User: The target is the HTH-type transcriptional repressor AllR from Pasteurellaceae: MTTQNTISSVTETLKLLNIVAKHPNTGLSELARLAELNKSRTFRILCTLAEQHFVYQAKDGSYQLGHQLLVLGQAAHHQLSLIQAVEQTSEKLRALFNENLQLRVIENNEVVQIWRKVSSQSLQVRSVVGNRRPLGAGAAGKLLLTFAESSIRERFLETCSQAQIQQWNMDFTQIQQSEVSISKGELTQGVYAVAVPIFNAQGECIASFSMSIPNVRAENERLEQIIFEMKQASIQISTLLGYKK
The starting design is a 67-residue minibinder: MSNFTREDFLAILRILKPLHPSAQKEFGEADAIFSEGDVRVELYYDNEVILRLGDKVYRYELSDFDV
Where does it sit?

Model: The binder's first strand pairs with the target's S122 to R126 stretch, while its first helix lies against target L123, V125, G190 and P214. Every structure and binding effect here is computed, not measured.

User: Would swapping the starting design for the A30S, I33Y, F34Y variant improve our hit?

Model: Yes, a large predicted improvement, making it the current lead. Binder S30 hydrogen-bonds to target N131, and Y33 adds packing on target Q124, while Y34 remains peripheral. Binder D31 and E42 gain salt bridges with target R126. No single mutation can take the credit.

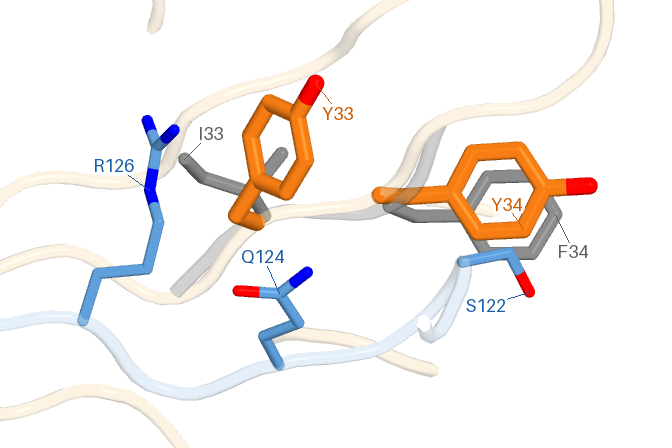
I33Y and F34Y beside target S122, Q124 and R126, with old side chains gray, new ones orange and target residues blue. The close-ups each come from a single predicted structure, whose polar contacts are dashed; the description keeps to bonds found in a majority of the models.

User: Can the P21I, A23V, Y34W variant out-bind the current lead?

Model: No, it is predicted to fall short. The pose shifts, and binder residue 23 trades target L187 for V125 and V191. Binder P18 loses its backbone bond to target G190 and L19 leaves target P214, perhaps outweighing the new contacts.

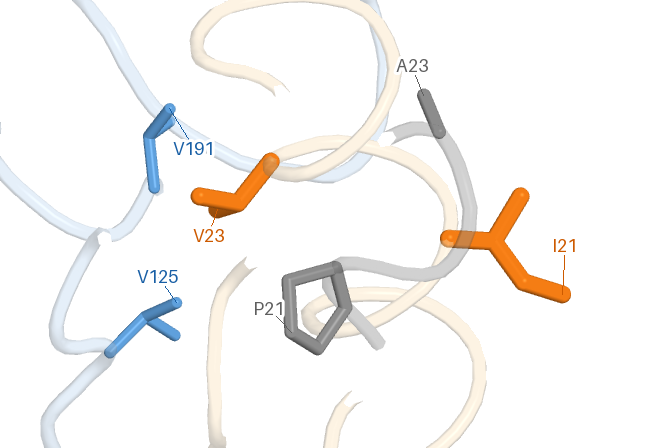
A23V and P21I with target V125 and V191, the old binder overlaid on the new pose.

User: Should E29A, Y33I and N47A keep, gain or lose binding?

Model: They are predicted to lose heavily, with no reliable placement. Binder Y33 gives up the ring lying against target Q124 and R126, but the starting design docks with isoleucine there, so that is at most a partial explanation.

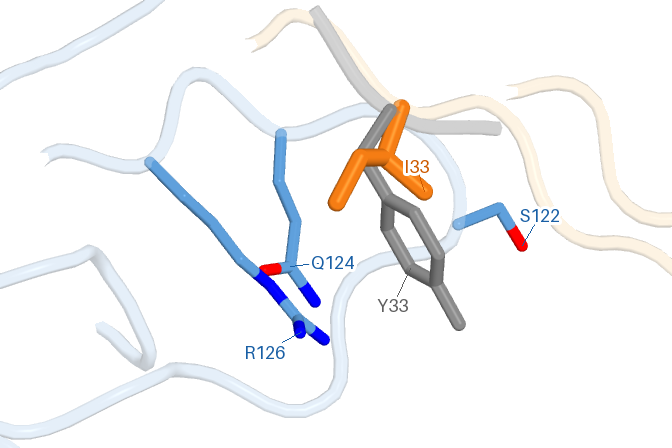
Y33I with target S122, Q124 and R126.

User: What's the likely effect of P18Y with E42D?

Model: A large predicted loss, leaving the pose uncertain. In the lead, P18 bonds to target G190's backbone and E42 pairs with target R126. Tyrosine may crowd that loop, or the shorter aspartate may not reach the arginine.

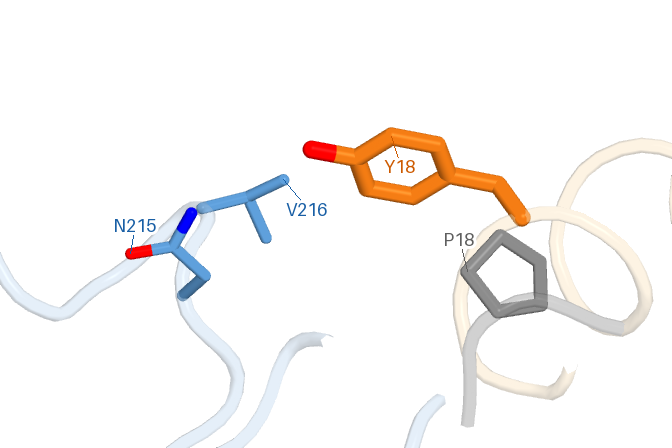
P18Y with target N215 and V216.

User: Do L19F, A23F and G28M leave binding intact?

Model: No, they severely impair predicted binding, and no convincing complex forms. Binder L19 normally nestles among target L123, V125, G190 and P214, with A23 against target L187. Two aromatic rings may overfill that space.

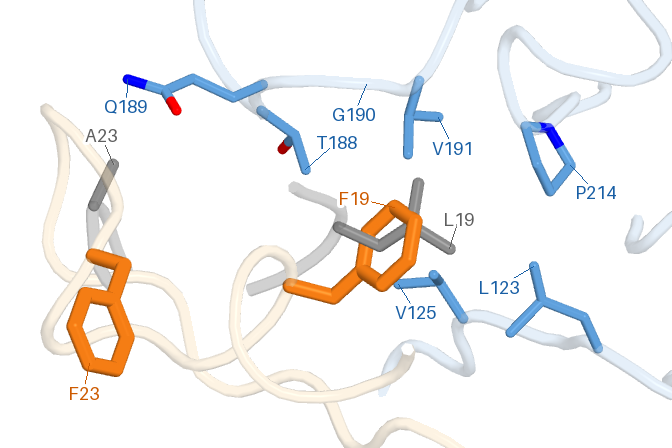
L19F and A23F with target L123, V125, G190 and P214.

User: Does P21D with E29D favour or disfavour binding?

Model: It strongly favours predicted binding and becomes the current lead. In a shifted pose, binder D29 keeps the backbone bond to target N131 and adds packing and backbone pairing with V128. Binder P18 and L19 engage target Q189. D21 has no stable contact, so any contribution from it is probably indirect.

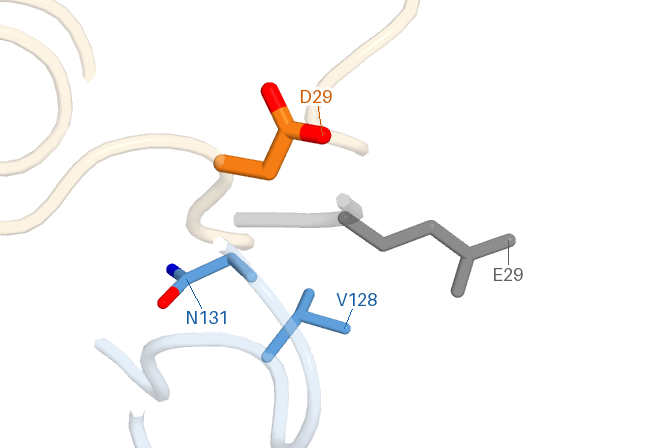
E29D with target V128 and N131.

User: Would switching to the S2R, Y44F variant improve our hit?

Model: No, it's a lateral change in the predictions, so the lead stays. Neither binder position consistently touches the target, before or after.

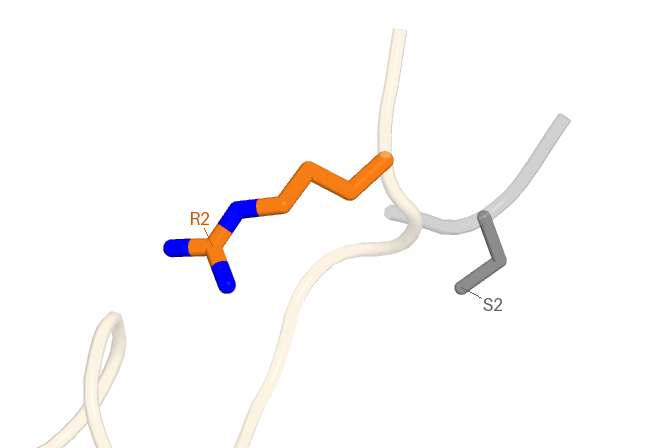
S2R, with the old binder overlaid on the new pose and no target residue nearby.

User: Can the S30G, D31E variant out-bind the current lead?

Model: No, it is predicted to fall far short. Binder E31 retains backbone pairing with target R126, but D29 loses its bonds to target V128 and N131. Flexible glycine may loosen the start of the strand.

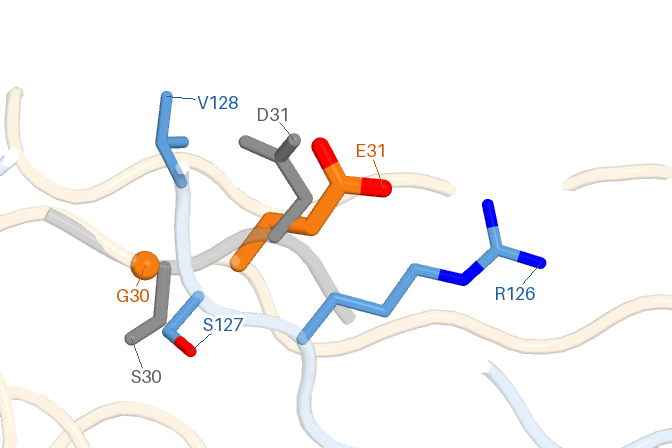
D31E and S30G with target R126, S127 and V128.

User: Is D21S with K25L expected to keep, gain or lose binding?

Model: Expect a large loss, with no dependable pose. The lead's K25 makes a backbone hydrogen bond to target R133, and D21 has no lasting partner. Those contacts don't explain so large a drop.

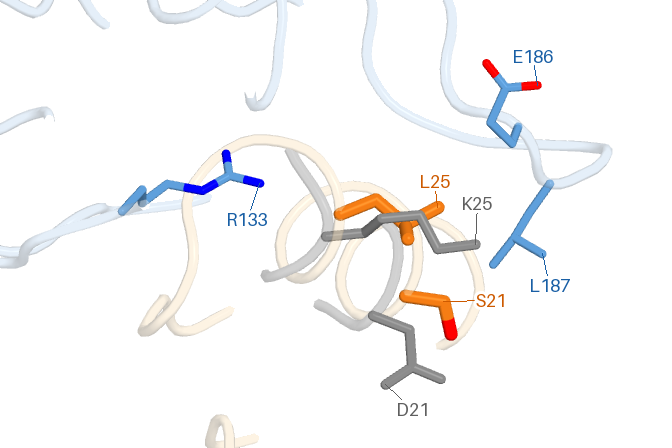
K25L and D21S with target R133, E186 and L187.

User: What's the likely effect of Y33G and Y34I?

Model: A predicted loss. Binder G33 keeps backbone pairing with target Q124 but has no ring to rest on R126. New packing between binder I34 and target L123 apparently fails to compensate.

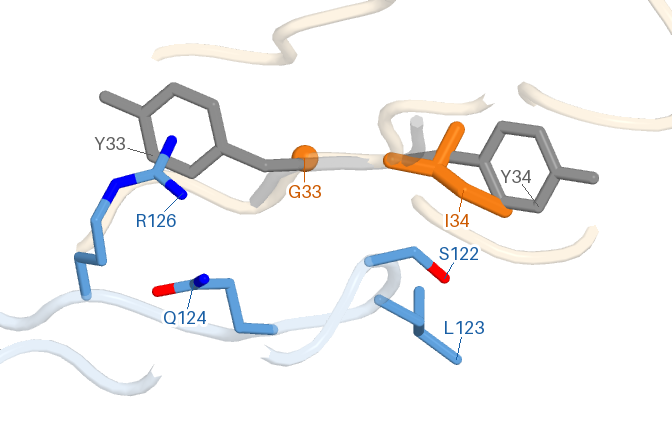
Y33G and Y34I with target S122, L123, Q124 and R126.

User: Do P18I, S22T and F27L leave binding intact?

Model: Yes, predicted binding is essentially untouched, and the lead stays. Binder I18 still meets target Q189, while T22 keeps target G190 but loses the bond to V191. Binder L27 covers less than phenylalanine, yet retains target S127 and S212, suggesting a smaller hydrophobic group can serve.

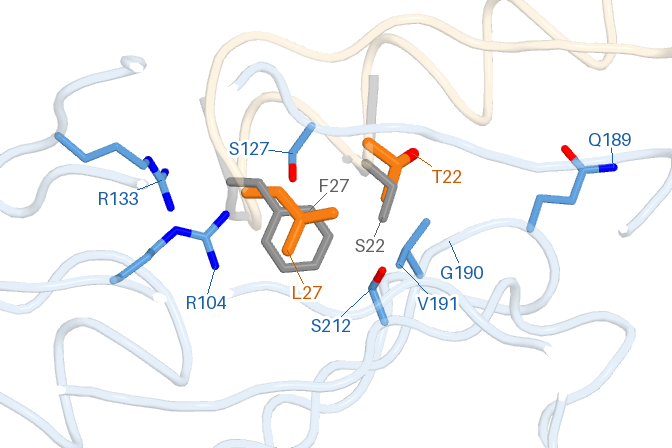
F27L and S22T with target R104, S127, G190 and S212.

User: Comment on whether S22R with D29G favours binding.

Model: It strongly disfavours predicted binding, and docking becomes unreliable. The lead's small S22 fits against target G190 and bonds to V191, where arginine may be too bulky. Glycine may also slacken the binder loop at target V128.

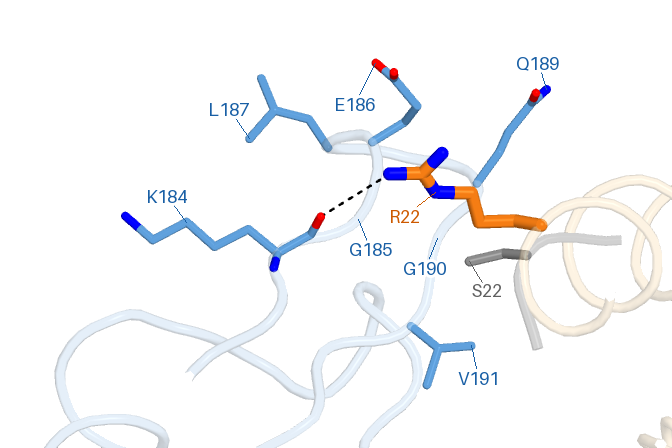
S22R with target Q189, G190 and V191.

User: Would adopting D29E, D31R and Y34Q improve our hit?

Model: No, a large predicted setback. Backbone pairing survives, but binder E29 loses the bond to target N131, and R31 brings positive charge near target R116. Repulsion plausibly contributes.

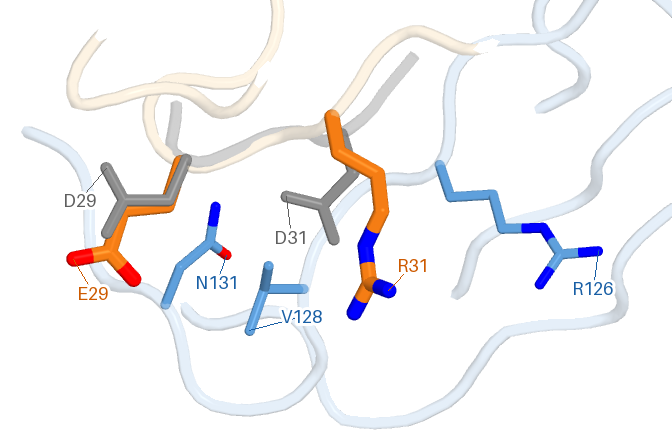
D29E and D31R with target R126, V128 and N131.

User: Can the P18M, D31A variant out-bind the current lead?

Model: No, its predicted binding falls short. Binder M18 still touches target Q189, and A31 still pairs with target R126, so the contacts explain little. Removing an acid near the target's arginines may matter.

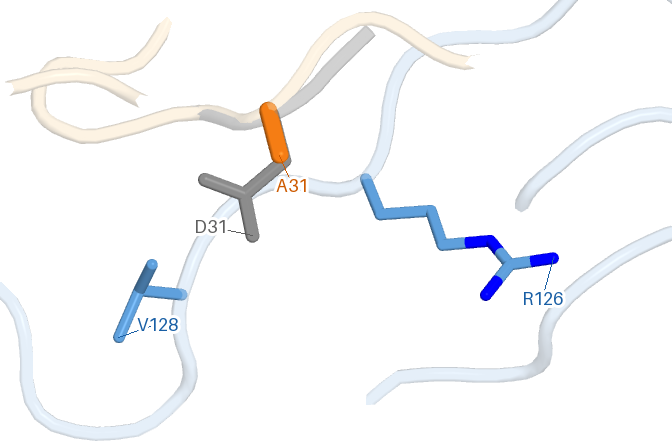
D31A with target R126 and V128.

User: Should K25Q with S35D keep, gain or lose binding?

Model: It is expected to keep it, without replacing the lead. Binder Q25 and D35 preserve the bonds to target R133 and S122, respectively. These involve backbone atoms, which may explain the tolerance.

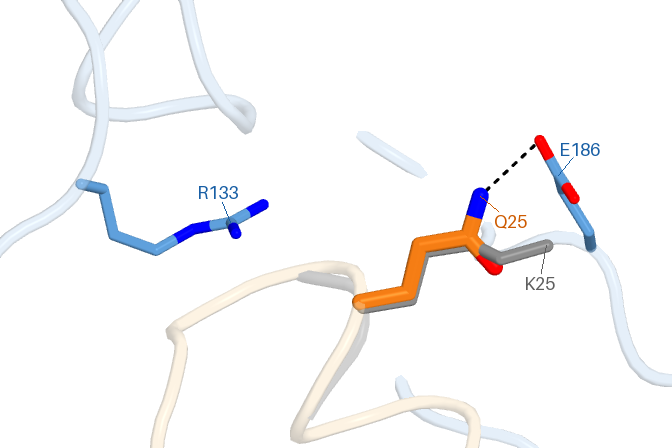
K25Q with target R133 and E186.

User: What's the likely effect of L19Q and F27Y?

Model: A large predicted loss, with no trustworthy pose. Glutamine puts a polar group where binder L19 meets hydrophobic target L123, V125 and P214. Tyrosine's hydroxyl may fit poorly where binder F27 sits among target R104, A193 and S212.

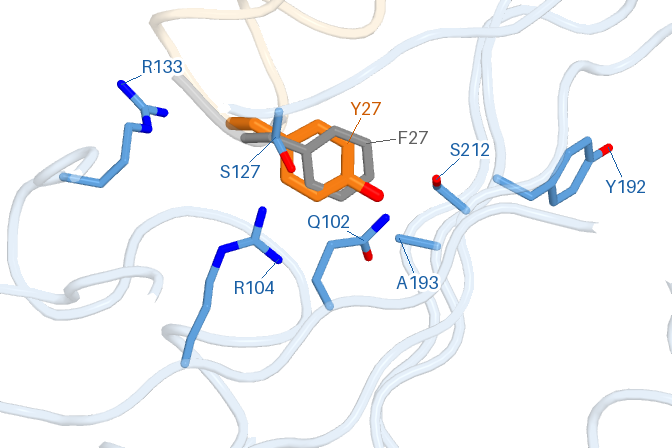
F27Y with target R104, S127, A193 and S212.

User: Do K25E, G28T and Y34H leave binding intact?

Model: No, they greatly impair modelled binding. Binder H34 gains packing on target L123, but E25 loses the bond to target R133, and A23 and F27 shed contacts. Threonine may strain a turn suited to glycine.

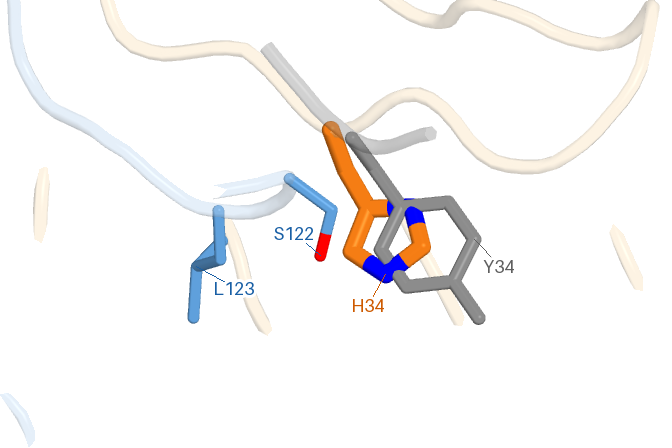
Y34H with target S122 and L123.

User: Does L19A with E26Q favour or disfavour binding?

Model: It strongly disfavours computed binding. Binder A19 only grazes the target, probably too short to fill leucine's place. Binder Q26 keeps the bond to target S183 but loses those to R133 and A139, which may prefer a carboxylate nearby.

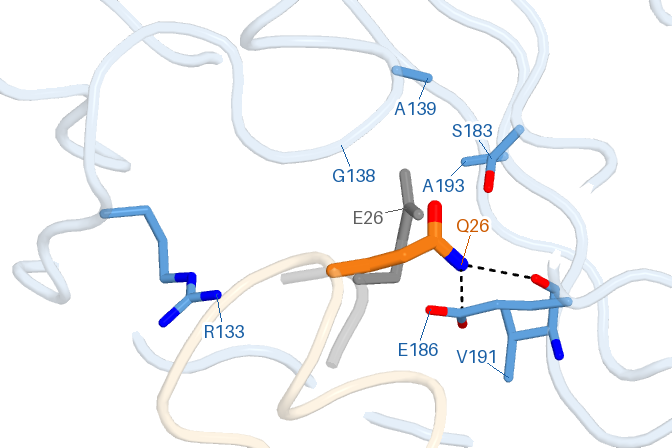
E26Q with target R133, A139, S183 and V191.

User: Which design comes out best overall?

Model: The one carrying P21D, E29D, A30S, I33Y and F34Y, predicted to bind far better than the start: MSNFTREDFLAILRILKPLHDSAQKEFGDSDAYYSEGDVRVELYYDNEVILRLGDKVYRYELSDFDV

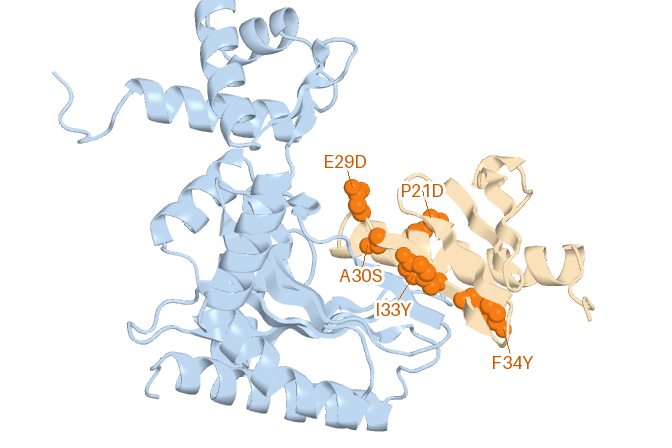
The final complex, target pale blue and binder pale orange, with side chains changed from the start as orange spheres.

User: What does this target want from a binder?

Model: The predictions favour a paired strand beside a closely fitted helix, though grouped mutations leave individual preferences as inferences. Binder positions 29, 31, 33 and 35 pair with the backbone of target V128, R126, Q124 and S122. Aspartate appears best at 29 and 31, and tyrosine at 33.

On the binder helix, they favour leucine at 19 for the hydrophobic patch, small residues at 22 and 23, glutamate at 26 for hydrogen bonding, and phenylalanine or leucine at 27. Lysine or glutamine serves at 25. They argue against bulk at 22 and 23, polar groups at 19 and 27, positive charge at 31, and glycine along the pairing segment.